A minibinder against the chi subunit of DNA polymerase III

The binder covered a patch on the chi subunit of DNA polymerase III from Oceanospirillales, where helices and loops presented aromatic side chains and histidines among charged residues. The 90-residue binder met this surface with its strands and neighboring loops. All structures were computed, and every verdict on binding came from a prediction for the interface, not a measurement.

Target sequence: MTRIDFHILSCTGFNEAAHYVCRLTEKAWAAGHSVLIYCDEDWLQGLDEHLWSFRPDAFVPHHPLSDGETRVNLTCSEDCGGHHDVLISLAHQQPPHFSRFNRLIEVVFEAPELKAAKRAHYRFYQERGYPLQNQRV

Starting binder sequence: GSPNVKLSPKEEKVVEKALEITRKVIGEDYPVEHQAGPGGIVKFGVETKNPEKFKPIAFAITIDENDPEKNEISLKEIEKELFEKKKLLQ

Modelled complex:
């Protein structure tokens, strides 16, 4: 059963949240995990660029999923490719195929509409009995 | 832009040389990956066996497929950098 973690950021903007997602992805990748990053369409290019540049000595090979499957992919669609390990969601929409993954990490920052969306995601998972944890980061 | 950039055959030869240097300095027991990006930049990463204690070894080269002498200088600089970073493997 998918383990679900909510990571609650104190920042108010996408750029700081994207940087956090990059660091989280780097840790997972370095530990040998595959990672799918699910995000709003408007955020995909920014996350892709952040992964390339967030730290000069970082190496996190990645592509948008539409460009080919690799250990780290980004998507704004329902396509998960062959990913089934770590799902990171920085999106207003609940990730539609989250239950195929070992872990889901829902990333929340201080933006009213995103917080409202993430509360609805939380209620959905809670009502269905998924293992849930919260942490402030 | 997307960092999913295809390399020309000349650029691929420089990448193969960088991989050979990496195997020579680091050894063949550590998987090495690479990815090309904008501006002729290729990043390399060497997986560590214990990521909780060590950062991955990462380095980059800027390739100019029309300047083989500059690329050879860059490859020599990578070899020096790898010797310094090898200390991170313990």
């Amino acid at each position: 059963m998918t383990r679900i973690d909510f990571h609650i950021l104190s920042c108010t903007g996408f750029n700081e949240a994207a940087h956090y997602v990059c660091r989280l992805t780097e840790k997972a990748w370095a530990a040998g995990h595959s990672v799918l990053i699910y995000c709003d369409e408007d955020w995909l290019q920014g996350l892709d660029e952040h992964l390339w540049s967030f730290r000069p000595d970082a190496f996190v090979p990645h592509h948008p999923l539409s460009d080919g499957e690799t250990r780290v992919n980004l998507t704004c669609s329902e396509d998960c490719g062959g990913h089934h390990d770590v799902l990171i969601s920085l999106a207003h929409q609940q990730p539609p195929h989250f239950s195929r993954f070992n872990r889901l990490i829902e990333v929340v920052f201080e933006a009213p509409e995103l917080k409202a969306a993430k509360r609805a995601h939380y209620r959905f998972y809670q009502e269905r009995g998924y293992p849930l944890q919260n942490q402030r980061v | 832009g997307s960092p999913n950039v295809k390399l020309s055959p000349k650029e691929e030869k420089v990448v193969e040389k960088a991989l050979e240097i990496t195997r020579k300095v680091i050894g063949e027991d550590y998987p090495v990956e690479h990815q090309a990006g904008p501006g002729g930049i290729v990043k390399f990463g060497v997986e560590t066996k214990n990521p909780e204690k060590f950062k991955p070894i990462a380095f980059a080269i800027t390739i100019d497929e029309n300047d083989p002498e500059k690329n050879e200088i860059s490859l020599k600089e990578i070899e020096k950098e790898l010797f310094e970073k090898k200390k991170l493997l313990q």

At the start, binder Q35, P38, I41 and K43 gathered around target W52, while binder E47 formed a salt bridge with target R71. Each variant was built on the best design so far, called the current lead. Edited positions always belong to the binder.

The first variant changed P to S at position 3 and A to T at position 58. The loop proline had rested against target D48, W52 and H62, while the strand alanine grazed target D57 and F59. When both edits were applied, predicted binding went up, and this became the current lead. S3 hydrogen-bonded to target D48 and, through its backbone, H63. T58 lay against target F59 and bonded to the D57 backbone. Either new hydroxyl may have helped.

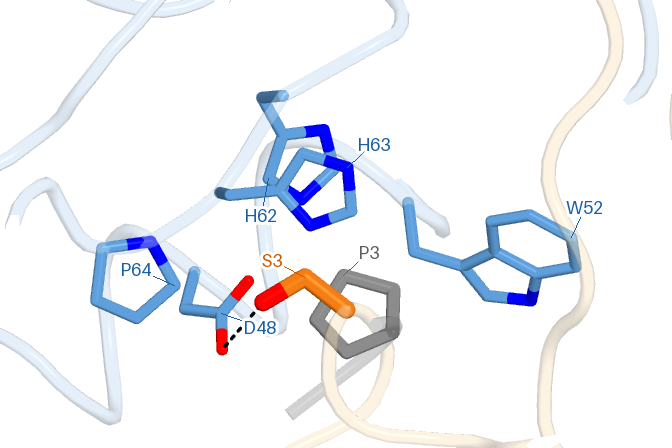
P to S at position 3 near target D48, W52, H62 and H63, with the old side chain gray, the new one orange and target residues blue. Only one of the repeated predictions is pictured each time, with dashes for its possible hydrogen bonds; the text counts only contacts that most of the models share.

Next came E to W at position 33, Q to D at 35 and P to Y at 56. E33 had touched target F59, Q35 had met target W52 and the H62 backbone, and binder P56 had touched target W29. The modelled mutant looked like a step backward. W33 spread over target W29, F59, P61 and R71, and Y56 reached target A30 and F59, but position 35 lost its hydrogen bond and binder residues 2 and 3 lost theirs to target D48. Added aromatic contact apparently did not repay those losses.

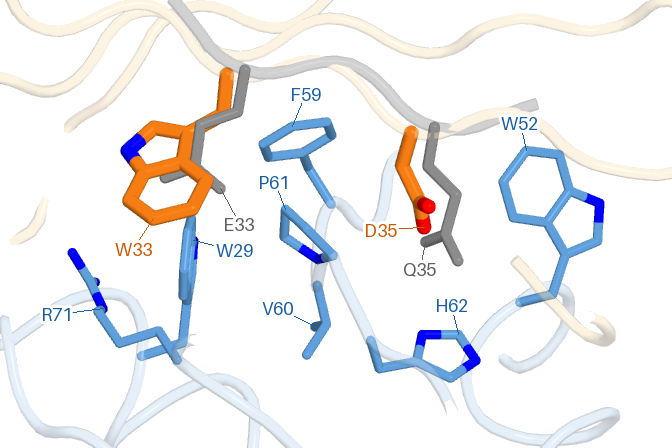
Q to D at position 35 and E to W at 33, near target W29, W52, F59 and H62.

Another variant changed N to S at position 4, which had hydrogen-bonded to target D67, and E to F at 33, beside target F59. In simulations it was predicted to bind less favorably than the current lead. No reliable pose emerged, so contacts could not explain why.

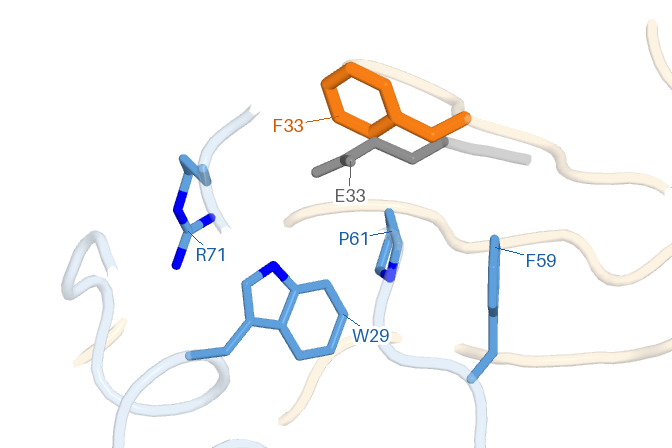
E to F at position 33, near target W29, F59, P61 and R71.

T to P at position 48, A to V at 60 and L to Q at 88 replaced residues without lasting target contacts. Predicted binding was better than that of the current lead, and all three edits were kept. Binder V60, on the third strand, now leaned on target D57, and binder P51 reached target G32. The larger valine may have filled a gap, though its contribution was not isolated.

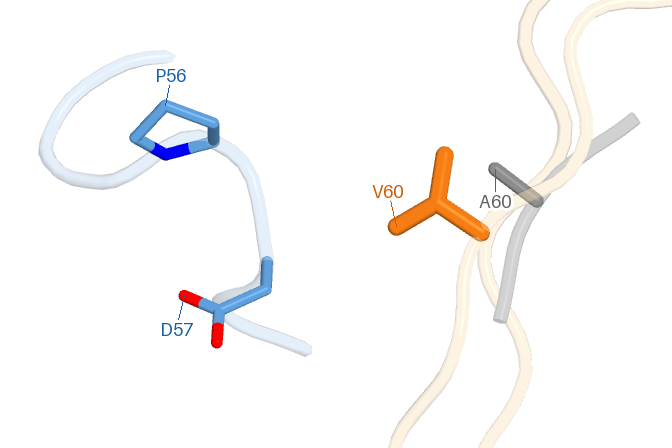
A to V at position 60, beside target P56 and D57.

The following variant changed Q to R at position 35 and N to D at 50. Q35, on the first strand, had touched target W52 and the H62 backbone, whereas N50 had no steady partner. The prediction was that the pair probably improved binding, and it became the current lead. The binder shifted, and R35 formed a salt bridge with target D48, hydrogen-bonded to W52 and H62, and lay against F59 and H63. Binder E33 and E47 gained hydrogen bonds to target H63 and W29, respectively. As D50 made no steady contact, the likelier cause was arginine, whose long, positively charged side chain suited a site mixing rings with an acid.

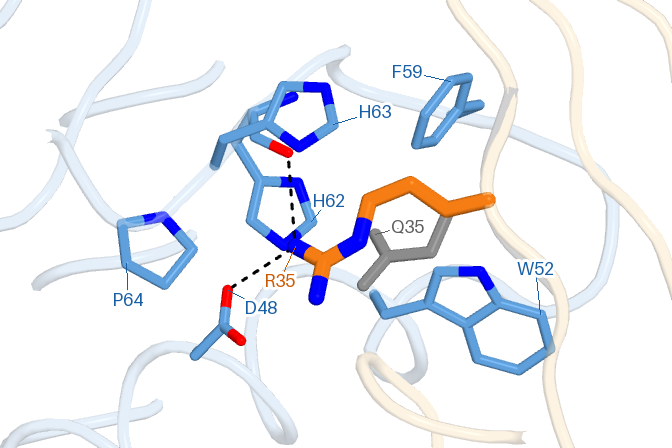
Q to R at position 35 among target D48, W52, F59, H62 and H63, with the old binder laid onto the new pose.

R to N at position 35, the residue bridging to target D48, was then paired with A to V at 36, which had grazed target W52. With these edits, predicted binding went down sharply. No dependable pose was found, although a short, neutral asparagine could not have kept the salt bridge.

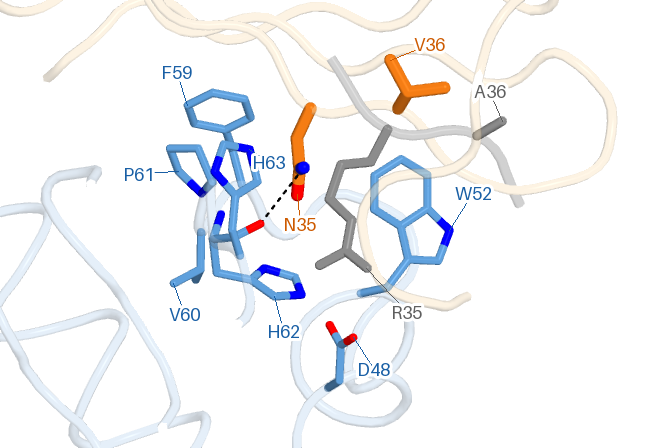
R to N at position 35 and A to V at 36, near target D48, W52, F59 and H62.

D to N at position 29, G to D at 39 and K to L at 49 altered loop residues with no steady target contact. In the model this looked like a wash, and the current lead stayed. The new residues found no partners either, which probably explained the indifference to their charge.

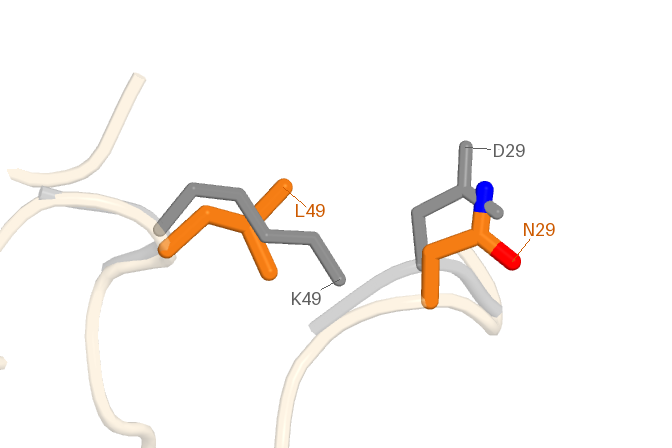
D to N at position 29 and K to L at 49, with no target residue close enough to draw.

The next variant changed P to S at position 38, F to H at 44 and E to D at 47. P38 had rested on target W52, F44 had brushed target F59, and E47 had engaged target W29 and R71. The modelled variant was expected to bind far less favorably than the current lead and had no trustworthy pose. A shorter acid might have missed its partners, but either other edit could have been responsible.

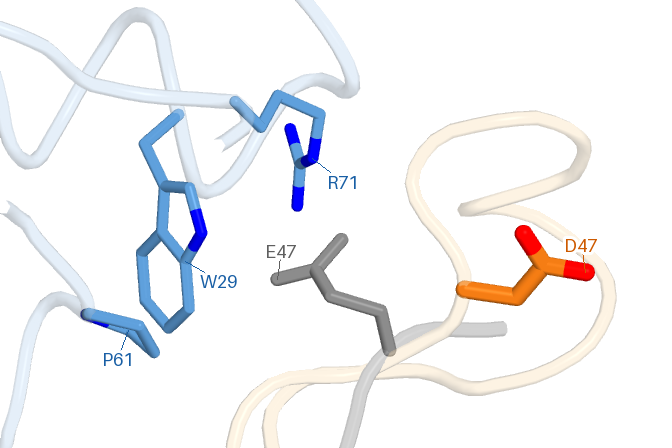
E to D at position 47 near target W29, P61 and R71, with the variant laid onto the earlier design's pose.

E to D at position 33 accompanied R to N at 35. The glutamate had contacted target P61 and H63, and the arginine had spanned target D48, W52, F59 and both nearby histidines. Computed binding was far worse than that of the current lead. In a shifted pose, D33 touched only target F59 and N35 only target W52. Both side chains seemed too short to maintain the polar network.

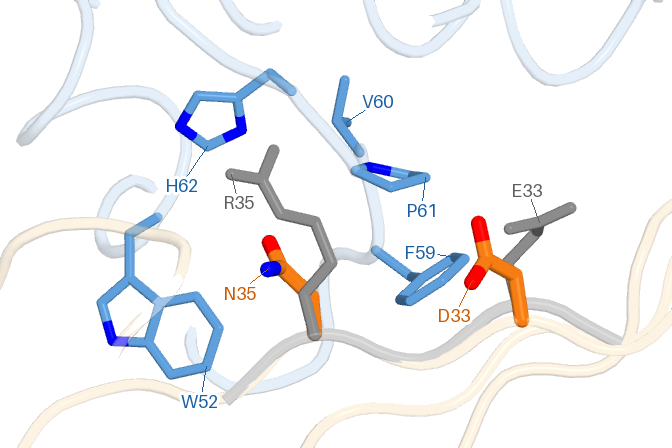
R to N at position 35 and E to D at 33 near target W52, F59 and H62, with the old binder laid onto the new pose.

Then came S to Y at position 3, R to I at 35 and T to Y at 58. S3 by now barely reached target D48, R35 paired with that acid, and T58 lay against target W29 and F59. By prediction, these edits probably impaired binding severely. The pose moved, with Y3 on target W52 and H62, I35 on W52, F59 and P61, and Y58 on F59. The salt bridges to target D48 and R71 both vanished, and hydrophobic contact appeared a poor substitute.

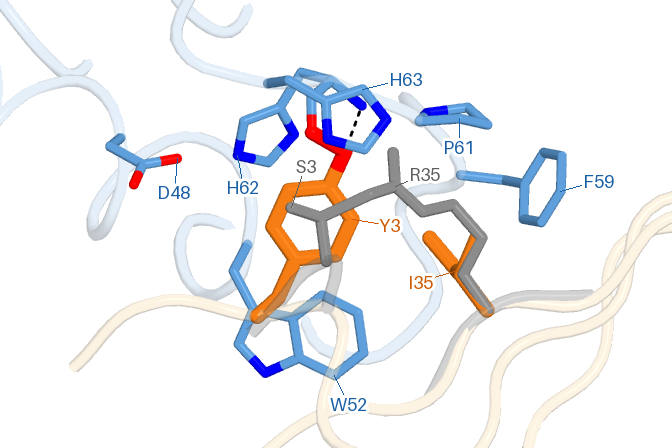
R to I at position 35 and S to Y at 3 near target D48, W52, F59 and H62, with the old binder laid onto the new pose.

R to Q at position 35, the partner of target D48, was combined with A to R at 36, at the edge of target W52. When these were applied, expected binding fell steeply. Q35 retained target W52 and the H62 backbone but lost the salt bridge, while R36 only skimmed W52. Moving the charge one place along a strand, where side chains alternate in direction, apparently could not replace it.

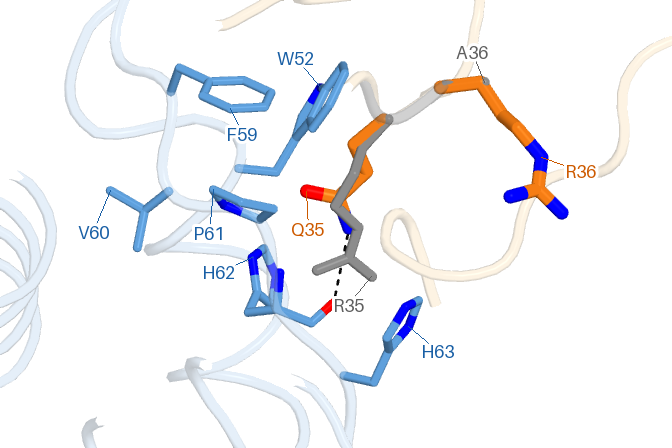
R to Q at position 35 and A to R at 36 near target W52, F59 and H62, with the old binder laid onto the new pose.

Another variant changed R to T at position 35 and K to G at 43. Alongside the arginine, K43 on the second strand had lain against target W52 and F59 and hydrogen-bonded to the backbone of target W52, R55 and A58. The modelled mutant looked like a long step backward and yielded no credible pose. Removing both long cations plausibly emptied the center of the interface.

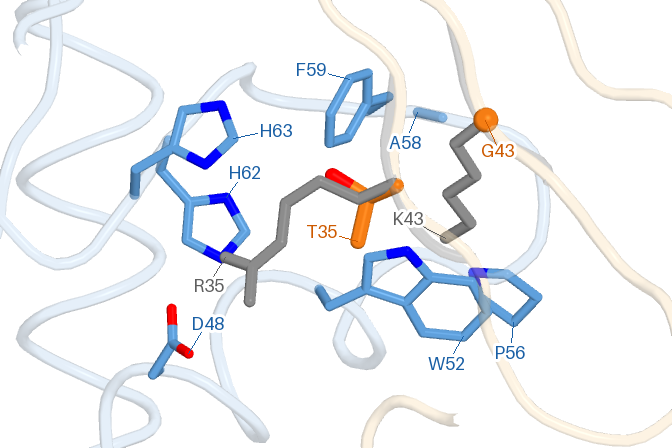
R to T at position 35 and K to G at 43 near target D48, W52, A58 and F59, with the variant laid onto the earlier design's pose.

P to Y at position 38 and V to K at 60 replaced residues touching target W52 and D57, respectively. In simulations this variant was predicted to bind about as favorably as the current lead, and it was not adopted. Y38 made no steady contact, while K60 formed a salt bridge with target D57 and bonded to the target P56 backbone. Gain and loss may have cancelled, or both may have mattered little.

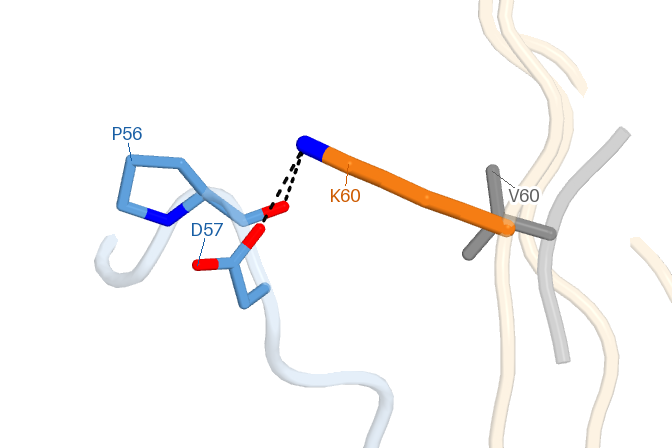
V to K at position 60, beside target P56 and D57.

R to L at position 35, K to V at 43 and F to V at 44 changed the two cations against target W52 and a residue brushing target F59. Predicted binding was far worse than that of the current lead, with no reliable pose. These aliphatic side chains could supply neither charge nor hydrogen bonds, a likely reason.

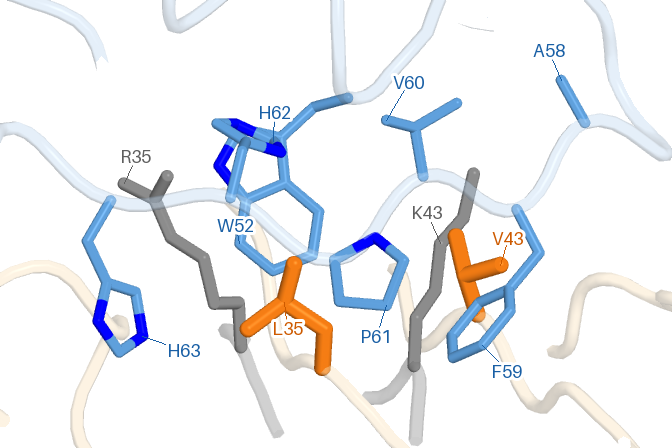
R to L at position 35 and K to V at 43, near target W52, A58, F59 and H62.

N to I at position 4, D to N at 67 and E to K at 84 altered residues that had no steady target contact in the current lead. The computation suggested that they probably improved binding, and all were carried forward. I4 settled against target E49 and W52, and binder E33 gained target T70. Covering more of the tryptophan was a plausible benefit, though the two edits that removed negative charge may have contributed.

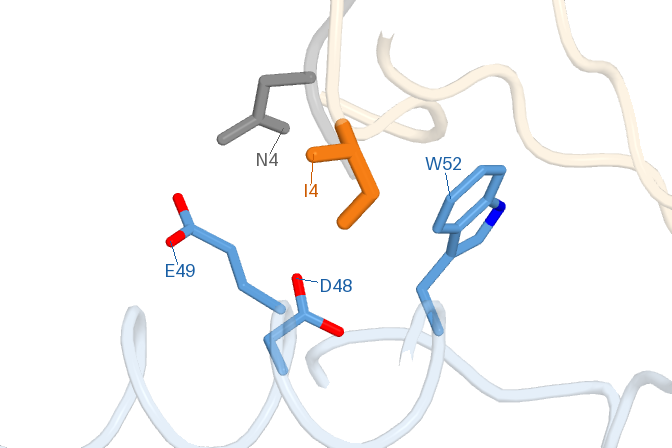
N to I at position 4, near target D48, E49 and W52.

K to Q at position 43 was paired with F to L at 44. The lysine had bonded to the target backbone at W52, R55 and A58, and the phenylalanine had just reached target F59. With these edits, predicted binding dropped sharply and no dependable pose remained, even with R35 present. Glutamine may have been a poor replacement for a cation among backbone carbonyls, or losing F44 may have disturbed the binder's sheet.

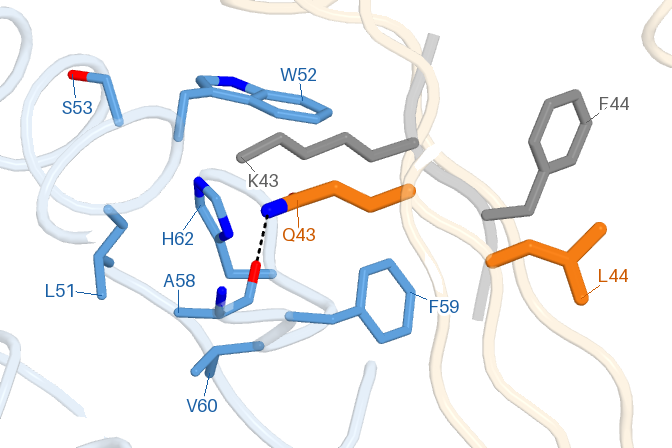
K to Q at position 43 and F to L at 44, near target W52, A58 and F59.

The best design was therefore the variant that introduced I4, N67 and K84, which also retained S3, R35, P48, D50, T58, V60 and Q88. It had a confidently modelled interface and was predicted to bind far better than the start.

Final binder sequence: GSSIVKLSPKEEKVVEKALEITRKVIGEDYPVEHRAGPGGIVKFGVEPKDPEKFKPITFVITIDENNPEKNEISLKEIEKELFKKKKQLQ

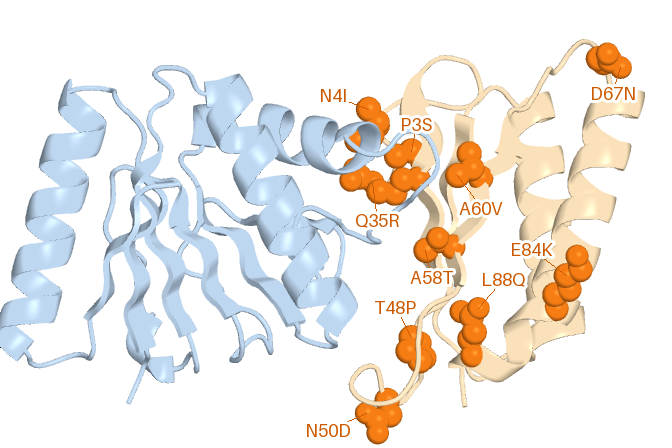
The whole final complex, with the target pale blue, the binder pale orange and side chains that differ from the start as orange spheres.

The predictions favored two long cations against target W52 and F59: arginine at binder position 35, reaching target D48 and H62, and lysine at 43, bonding to the target backbone. Every variant that replaced either fared far worse, though always with other edits present. Around this center, the favored design placed glutamates at 33 and 47, for target H63 and for W29 and R71, respectively. It covered target W52 with nonpolar residues at 4, 38 and 41, set threonine 58 against target W29 and F59, and met target D57 with valine 60, where lysine also appeared acceptable. The combinations to avoid were those that put short or neutral residues at 35 or 43, shortened the glutamates, placed an aromatic at 33 or replaced F44.